Interviewer: What is the starting design, and how does it sit? I have two entries.

The target, a DUF6968 domain-containing protein from Streptomyces: MTGGSVVDIQLGEVIAHRDVVADRKDGSSFPVAVRLWAPRRDSDPAGDWVCPCRLDGLGESRVWMIHGIDAVQALQLAFVCLKGQLAAVAEEEGLTFTWLGESGLAPGDVLG

The starting antibody Fv: VH: QVQLQQSGADLVRPGASVKLSCTASGFTLTEYTMHWVKQRPEQGLEWIGRINPEDGITKYAPKFQDKATLTADTSSNTAYLQLSSLTSEDTAVYYCGRYESPTSWGQGTTLTVSS VL: DIVMTQSQKLMSTSVGDRVSITCKASQIAYMLLAWYQQKPGQSPKPLIYLAKVRHTGVPDRFTGSGSGTDFTLTINNVQSDDLADYFCLQFASPRYTFGAGTKLELK

The predicted pose of the binder on its target:
């Protein structure tokens, strides 16, 4: 699958991303990526702001459309959602993370 | 304005298959994850699964893994739920919803499975 | 899968009361929980997501609280329009699950 699909254009600009390594208890590792797009108004004229965000490498890629009353709230809640998703999978699968050469990191160390 | 318009009520025989539709207006279907939910008469809500219409990737609840198939047609801005090998336990209202915590819901489609 | 338990299937209340509807997750769900309201013959209506964030248009007498495994929807100053079924939904696991629901009625 190539980048540059019509859908990629509609999501707008990636405003933040971070690549880390997920480390399993058995010593194997795999890449995990976090991406956020710029908050934008929902297509509904009376709707909230939406901050698209994505967590890759944990089986399925999926985009989360996080809503907030304004752009700031949507962005803040996108981080809450991403951190929660990362933490839930990390606990279920027994993962820790490596970022910038530092290993044994918890999800909060990855997304702050 | 954002709307999810679902197909009309359906009456089907046991053993048959049915394909329910959910057409989006006021937004582009491929920008959102679409969810499907089942509700049997006077019972609670059951999550069936979700589809990312951009790439067609799906996830199902275990109960529905061999019962339901989710698809999307981006050209018609429509999501579909196909149910196979119908039994009386499939008699329910089926809802489609937008977002990861579905914020917008369709009006529901009543499916009746009767011999 | 994460089992969501709403131990209160039916709650009787009066207009003006404060009620609390609980939802307990079998595994940590962090903040990844939503609350829905449903009236007979209607689609579910979103109330709260990320455990405590009100959806646009939801009155501030509805508040969500909790994190981890124990979650509460509180309705202050109950109105007759609030009489409905209430469901929690977890979206922490890749496979979502609803609680069985709590019916709020007058008495």
């Amino acid at each position: 699958m190539t980048g540059g699909s019509v859908v990629d254009i509609q999501l707008g600009e990636v405003i933040a991303h971070r690549d880390v390594v997920a480390d399993r208890k058995d010593g194997s590792s795999f890449p995990v990526a976090v991406r956020l797009w710029a908050p934008r108004r929902d297509s509904d004229p009376a709707g909230d702001w939406v901050c698209p965000c994505r967590l890759d490498g944990l089986g399925e890629s999926r985009v989360w459309m996080i809503h907030g009353i304004d752009a700031v709230q949507a962005l803040q809640l996108a981080f809450v959602c991403l951190k929660g998703q990362l933490a839930a999978v990390a606990e279920e699968e027994g993962l820790t993370f490596t970022w910038l050469g530092e290993s044994g990191l918890a999800p909060g160390d990855v997304l702050g | 304005q954002v709307q999810l318009q679902q197909s009309g009520a359906d009456l089907v025989r046991p053993g048959a298959s049915v394909k329910l539709s959910c057409t989006a207006s006021g937004f582009t279907l491929t920008e959102y994850t679409m969810h499907w939910v089942k509700q049997r008469p006077e019972q609670g809500l059951e999550w069936i699964g979700r589809i990312n219409p951009e790439d067609g990737i799906t996830k199902y609840a275990p109960k529905f893994q061999d019962k339901a198939t989710l698809t999307a047609d981006t050209s018609s801005n429509t999501a579909y739920l196909q149910l196979s090998s119908l039994t009386s336990e499939d008699t329910a209202v089926y809802y489609c919803g937008r977002y990861e915590s579905p914020t917008s819901w369709g009006q529901g489609t009543t499916l009746t499975v009767s011999s | 899968d994460i089992v969501m338990t709403q131990s209160q299937k039916l709650m009787s209340t009066s207009v003006g009361d404060r009620v609390s509807i609980t939802c307990k997750a079998s595994q940590i769900a962090y903040m990844l929980l939503a609350w829905y309201q449903q009236k007979p013959g209607q689609s579910p209506k979103p109330l709260i997501y990320l455990a405590k964030v009100r959806h646009t248009g939801v009155p501030d007498r509805f508040t969500g609280s909790g994190s981890g495994t124990d979650f509460t929807l509180t309705i202050n100053n109950v109105q007759s329009d609030d009489l409905a079924d209430y469901f929690c939904l977890q979206f922490a696991s890749p496979r979502y699950t609803f609680g069985a629901g709590t019916k709020l009625e007058l008495k």

Designer: All structures and binding outcomes here are computed, not measured. Numbering is sequential along each chain, and residues without a heavy-chain or light-chain label are the target's. The light chain lies against the helix from Leu77 to Glu91. The heavy chain meets the strand around Trp64 and forms salt bridges with Arg40, Asp42 and Glu60.

Interviewer: The first step is heavy-chain glycine 26 to proline, where the backbone hydrogen-bonds to Ser43. Would I regret ordering it?

Designer: Not really; predicted binding is about unchanged. That bond disappears while heavy-chain Thr33 gains one to Arg62, perhaps compensating. The starting design remains our baseline.

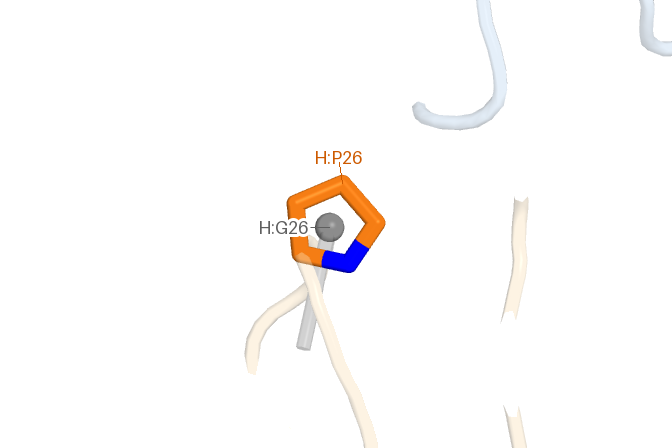
Heavy-chain glycine 26 to proline, old in gray and new in orange, with no target residue (otherwise blue) near enough to draw. Dashes in these pictures mark polar contacts in a single prediction; some don't hold up in repeat predictions, and the text doesn't count them.

Interviewer: Does light-chain phenylalanine 91 to tryptophan improve or worsen binding?

Designer: The phenylalanine rests on Trp64, its backbone bonded to Gln85. The substitution improves predicted binding and is kept. Tryptophan retains the bond and reaches Ile66 and Cys81, so its larger ring probably fills the space between strand and helix better.

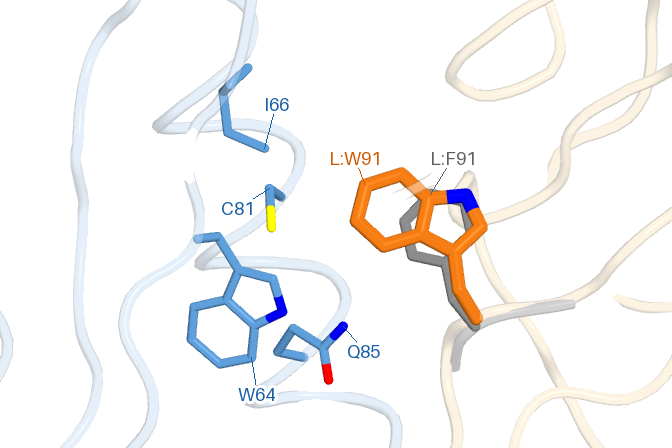
Light-chain phenylalanine 91 to tryptophan, with target Trp64, Ile66, Cys81 and Gln85.

Interviewer: Is affinity lost with heavy-chain glutamate 100 to tyrosine plus light-chain alanine 92 to arginine?

Designer: The glutamate pairs with Arg62, touches Trp64 and bonds to the Met65 backbone; the alanine grazes Gln85 and Ala88. Yes, predicted affinity falls sharply. No reliable pose emerges, so blaming lost charge pairing or added bulk is guesswork.

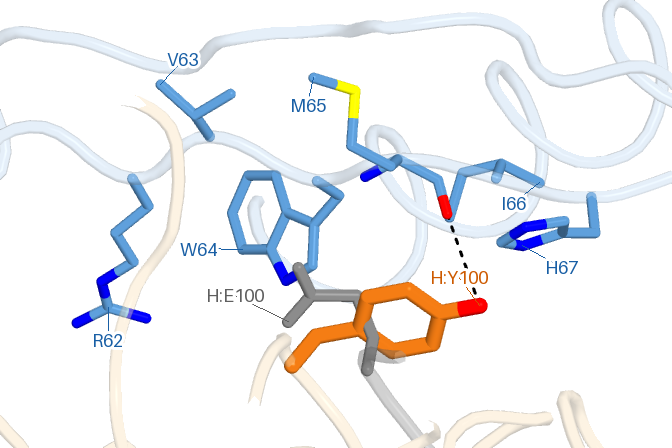
Heavy-chain glutamate 100 to tyrosine, with target Arg62 through His67.

Interviewer: Would I regret combining heavy-chain arginine 98 to tyrosine, light-chain tyrosine 49 to glutamine and light-chain tryptophan 91 to glutamine?

Designer: The old side chains meet Asp42, His67 and Leu77, and Ile66 and Cys81, respectively. You probably would; modelled binding gets much worse. The glutamines bond to the target's backbone, but seemingly cannot replace the aromatic packing and the Asp42 salt bridge.

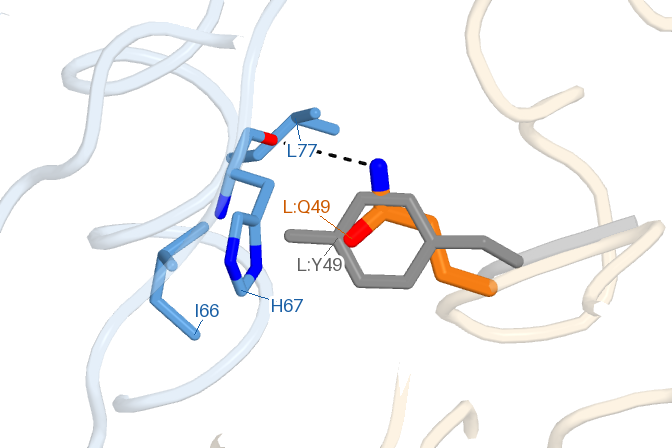
Light-chain tyrosine 49 to glutamine, with target Ile66, His67 and Leu77.

Interviewer: Do light-chain tyrosine 30 to serine and leucine 32 to glycine help or hurt?

Designer: Together the originals cover the helix from Cys81 to Ala88. The pair hurts predicted binding badly, leaving no trustworthy pose. Shrinking both plausibly removes too much packing surface.

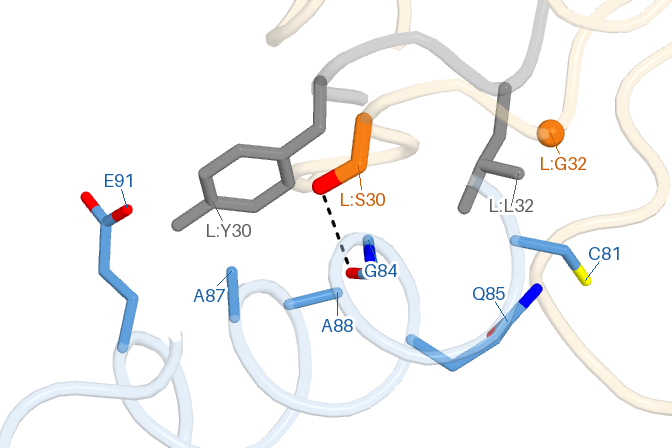
Light-chain tyrosine 30 to serine and leucine 32 to glycine, with target Cys81, Gly84, Gln85 and Ala88.

Interviewer: Does heavy-chain histidine 35 to tyrosine, with light-chain alanine 92 to serine, cost affinity?

Designer: The histidine has no stable target contact, and the alanine only brushes the helix. Yes, the predicted loss is large and the pose uncertain. The contacts don't explain why.

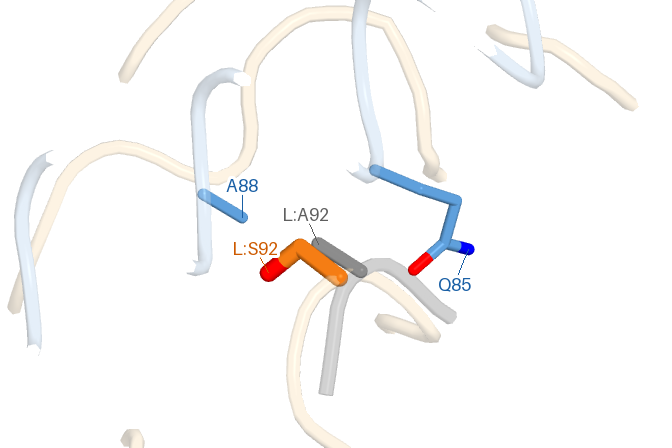
Light-chain alanine 92 to serine, with target Gln85 and Ala88.

Interviewer: Next come heavy-chain glutamate 31 to lysine and glutamate 54 to aspartate, with light-chain tyrosine 49 to alanine. An order I'd regret?

Designer: The glutamates only skim the target, while the tyrosine lies on His67 and Leu77. Probably; computed binding is far worse. Without a dependable pose, I can't separate the missing ring from the charge reversal near Arg40 or the shortened acid.

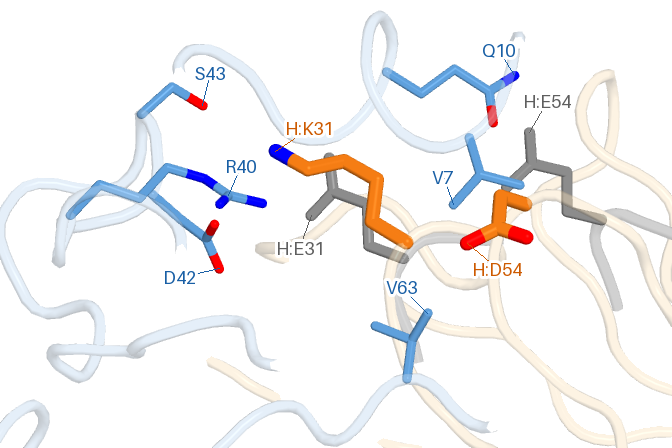
Heavy-chain glutamate 31 to lysine and glutamate 54 to aspartate, with target Gln10, Arg40 and Ser43.

Interviewer: Which way does binding go with heavy-chain glutamate 31 to leucine and threonine 33 to aspartate?

Designer: The glutamate grazes Arg40, Ser43 and Met65, the threonine Arg62 and Val63. Predicted binding improves, and both substitutions join the baseline. Aspartate forms a salt bridge with Arg62, while leucine lightly touches Val7, Val63 and Met65. Both seem chemically better matched, though neither is tested alone.

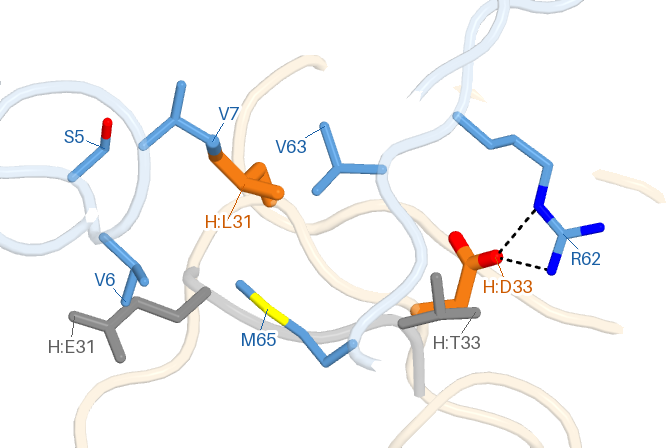
Heavy-chain glutamate 31 to leucine and threonine 33 to aspartate, old binder overlaid on the new pose, with target Val7, Arg62 and Met65.

Interviewer: Does affinity drop with heavy-chain arginine 50 to leucine and glutamate 54 to phenylalanine?

Designer: The arginine pairs with Glu60 and lies against Arg62 despite their like charges; the glutamate holds nothing steadily. Yes, predicted affinity drops. Phenylalanine finds Val7 and Gln10, apparently too little to offset the lost salt bridge.

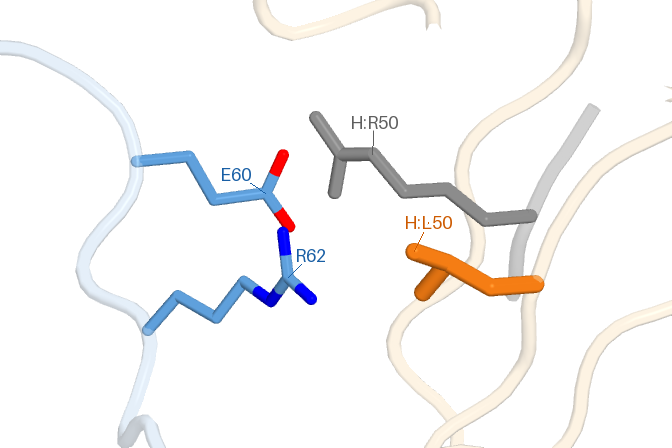
Heavy-chain arginine 50 to leucine, with target Glu60 and Arg62.

Interviewer: Would I regret heavy-chain glutamate 100 to proline with threonine 103 to isoleucine?

Designer: The glutamate sits against Trp64, and the threonine just reaches His67. Probably; binding is expected to weaken. Neither replacement keeps a steady contact, and proline may distort the loop, since its neighbours lose contacts too.

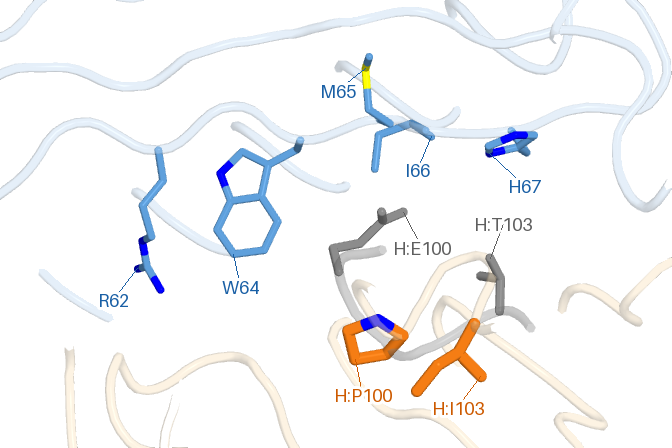
Heavy-chain glutamate 100 to proline and threonine 103 to isoleucine, with target Arg62, Trp64 and His67.

Interviewer: Take heavy-chain arginine 98 to lysine and tyrosine 99 to phenylalanine, plus light-chain tyrosine 96 to arginine. Better or worse?

Designer: The heavy-chain pair holds Asp42, Ser43, Met65 and His67, while the light-chain tyrosine bonds to Arg62. Predicted binding is far worse. The pose shifts and the new arginine pairs with Glu60, but both heavy-chain replacements disengage, which probably outweighs that gain.

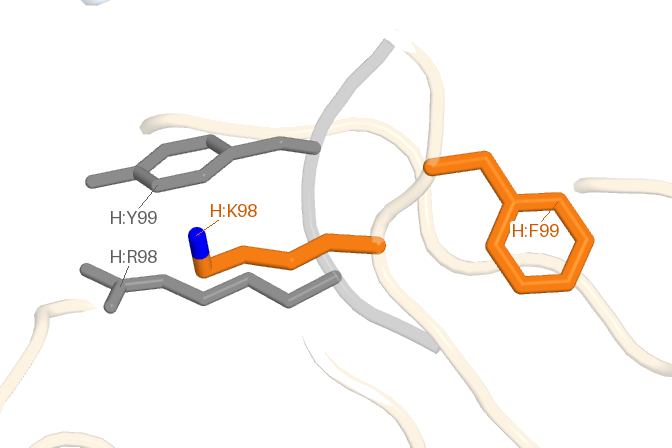
Heavy-chain tyrosine 99 to phenylalanine and arginine 98 to lysine, old binder overlaid on the new pose, with no target residue within drawing range.

Interviewer: Does the variant with heavy-chain tyrosine 99 to histidine and light-chain tyrosine 30 to leucine lose affinity?

Designer: The first tyrosine contacts Asp42, Met65 and His67; the second, Gly84, Ala87, Ala88 and Glu91. Yes, modelled affinity falls steeply. In a shifted pose, histidine keeps only Met65 and leucine only Gly84, suggesting that the lost hydrogen bonds go uncompensated.

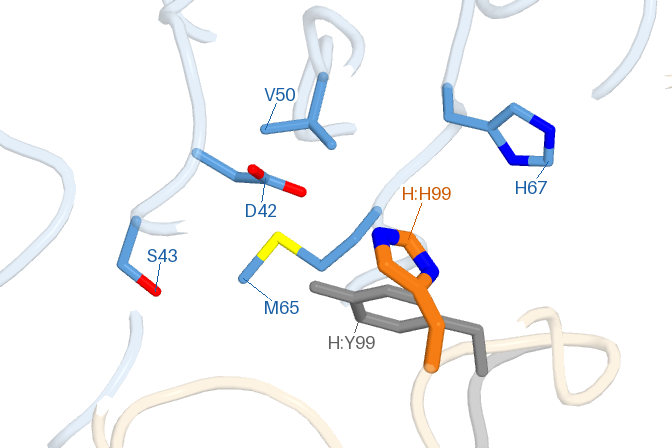
Heavy-chain tyrosine 99 to histidine, with target Asp42, Met65 and His67.

Interviewer: Would I regret ordering heavy-chain tyrosine 99 to isoleucine with light-chain tyrosine 30 to aspartate and tyrosine 49 to aspartate?

Designer: Those are the same two tyrosines, plus one touching Ile66 and His67. No, predicted binding improves, and all three substitutions carry forward. Of these, only light-chain Asp30 holds a contact, with Gly84. The binder shifts, giving up the Asp42 salt bridge, while heavy-chain Pro102 meets His67 and light-chain Ile28 engages Glu91. The new seating may be responsible; the replacements' own contacts don't explain it.

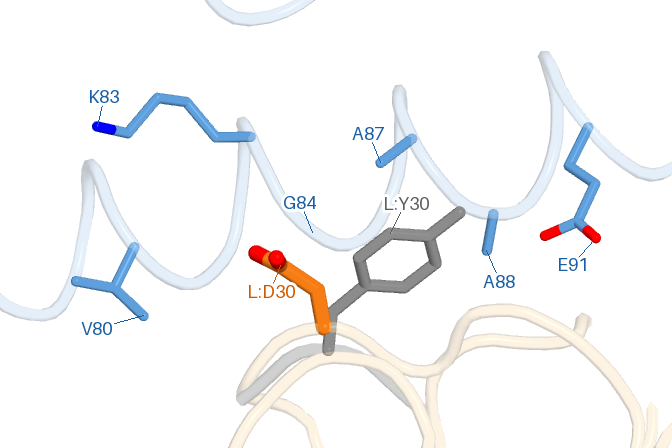
Light-chain tyrosine 30 to aspartate, with target Gly84, Ala87, Ala88 and Glu91.

Interviewer: Can you tell me whether heavy-chain threonine 30 to isoleucine plus light-chain leucine 50 to phenylalanine improves or worsens binding?

Designer: The threonine brushes Gln10, and the leucine rests on Leu77. The pair improves computed binding and enters the baseline. Isoleucine meets Val6, phenylalanine spans Ile66, Leu77, Val80 and Cys81, and heavy-chain Glu54 gains a salt bridge to target Arg54. Burying more hydrophobic surface likely helps.

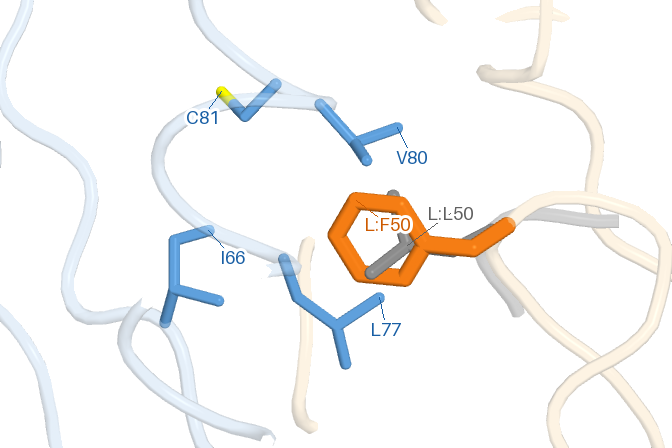
Light-chain leucine 50 to phenylalanine, with target Ile66, Leu77, Val80 and Cys81.

Interviewer: Is affinity lost with heavy-chain aspartate 33 to glutamine and light-chain leucine 32 to tryptophan?

Designer: The aspartate pairs with Arg62; the leucine covers Val80, Gly84 and Gln85. Yes, predicted affinity declines. Glutamine touches Arg62 without a salt bridge, and tryptophan lands on Val80 and Cys81 as the pose moves. Lost charge or excess bulk could be responsible.

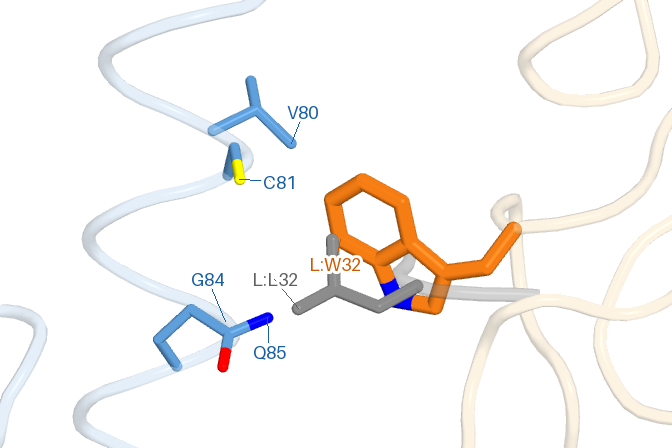
Light-chain leucine 32 to tryptophan, with target Val80, Cys81, Gly84 and Gln85.

Interviewer: Is heavy-chain arginine 50 to serine with light-chain glutamine 27 to glutamate something I'd regret?

Designer: The arginine still pairs with Glu60, and the glutamine skims Glu91 and Glu92. Probably; modelled binding gets worse. Serine gives up the salt bridge, and the new glutamate sits near the like-charged Glu92, so both may contribute.

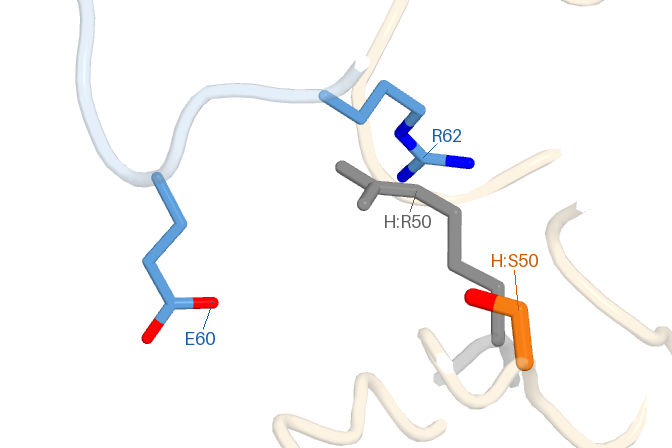
Heavy-chain arginine 50 to serine, with target Glu60 and Arg62.

Interviewer: Which design comes out best?

Designer: The baseline from step fourteen, which has a confident modelled interface and is predicted to bind far better than the start. It carries heavy-chain Ile30, Leu31, Asp33 and Ile99, and light-chain Asp30, Asp49, Phe50 and Trp91.

Its sequence: VH: QVQLQQSGADLVRPGASVKLSCTASGFTLILYDMHWVKQRPEQGLEWIGRINPEDGITKYAPKFQDKATLTADTSSNTAYLQLSSLTSEDTAVYYCGRIESPTSWGQGTTLTVSS VL: DIVMTQSQKLMSTSVGDRVSITCKASQIADMLLAWYQQKPGQSPKPLIDFAKVRHTGVPDRFTGSGSGTDFTLTINNVQSDDLADYFCLQWASPRYTFGAGTKLELK

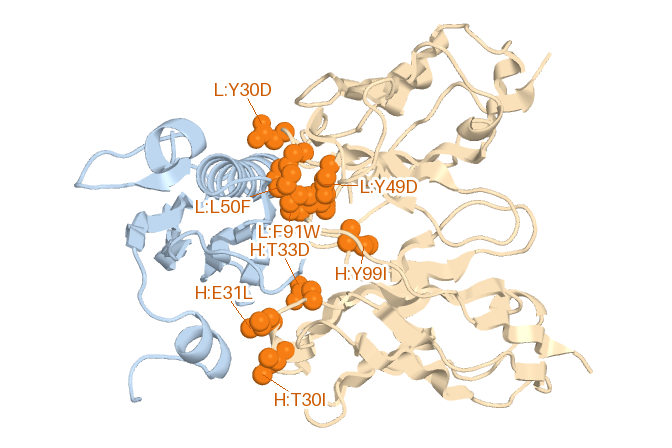
The final complex, with the target pale blue, the binder pale orange and side chains changed from the start as orange spheres.

Interviewer: So what does this target want from a binder?

Designer: The predictions favor hydrophobic cover over Ile66 and the helix face from Leu77 to Gln85, supplied by aromatics at light-chain 50 and 91 and leucine at light-chain 32. Aliphatic side chains at heavy-chain 30 and 31 suit Val6, Val7 and Met65. They also favor matched charges: acids at heavy-chain 33 and 100 for Arg62, glutamate at heavy-chain 54 for target Arg54, and arginine at heavy-chain 50 for Glu60.

They argue against breaking those pairs, placing an acid beside Glu92, or greatly resizing light-chain 32, although these lessons come from combined substitutions. The tyrosines at heavy-chain 99 and light-chain 30 and 49 depend on context: several variants replacing them fare much worse, yet one replacing all three is favored in a shifted pose.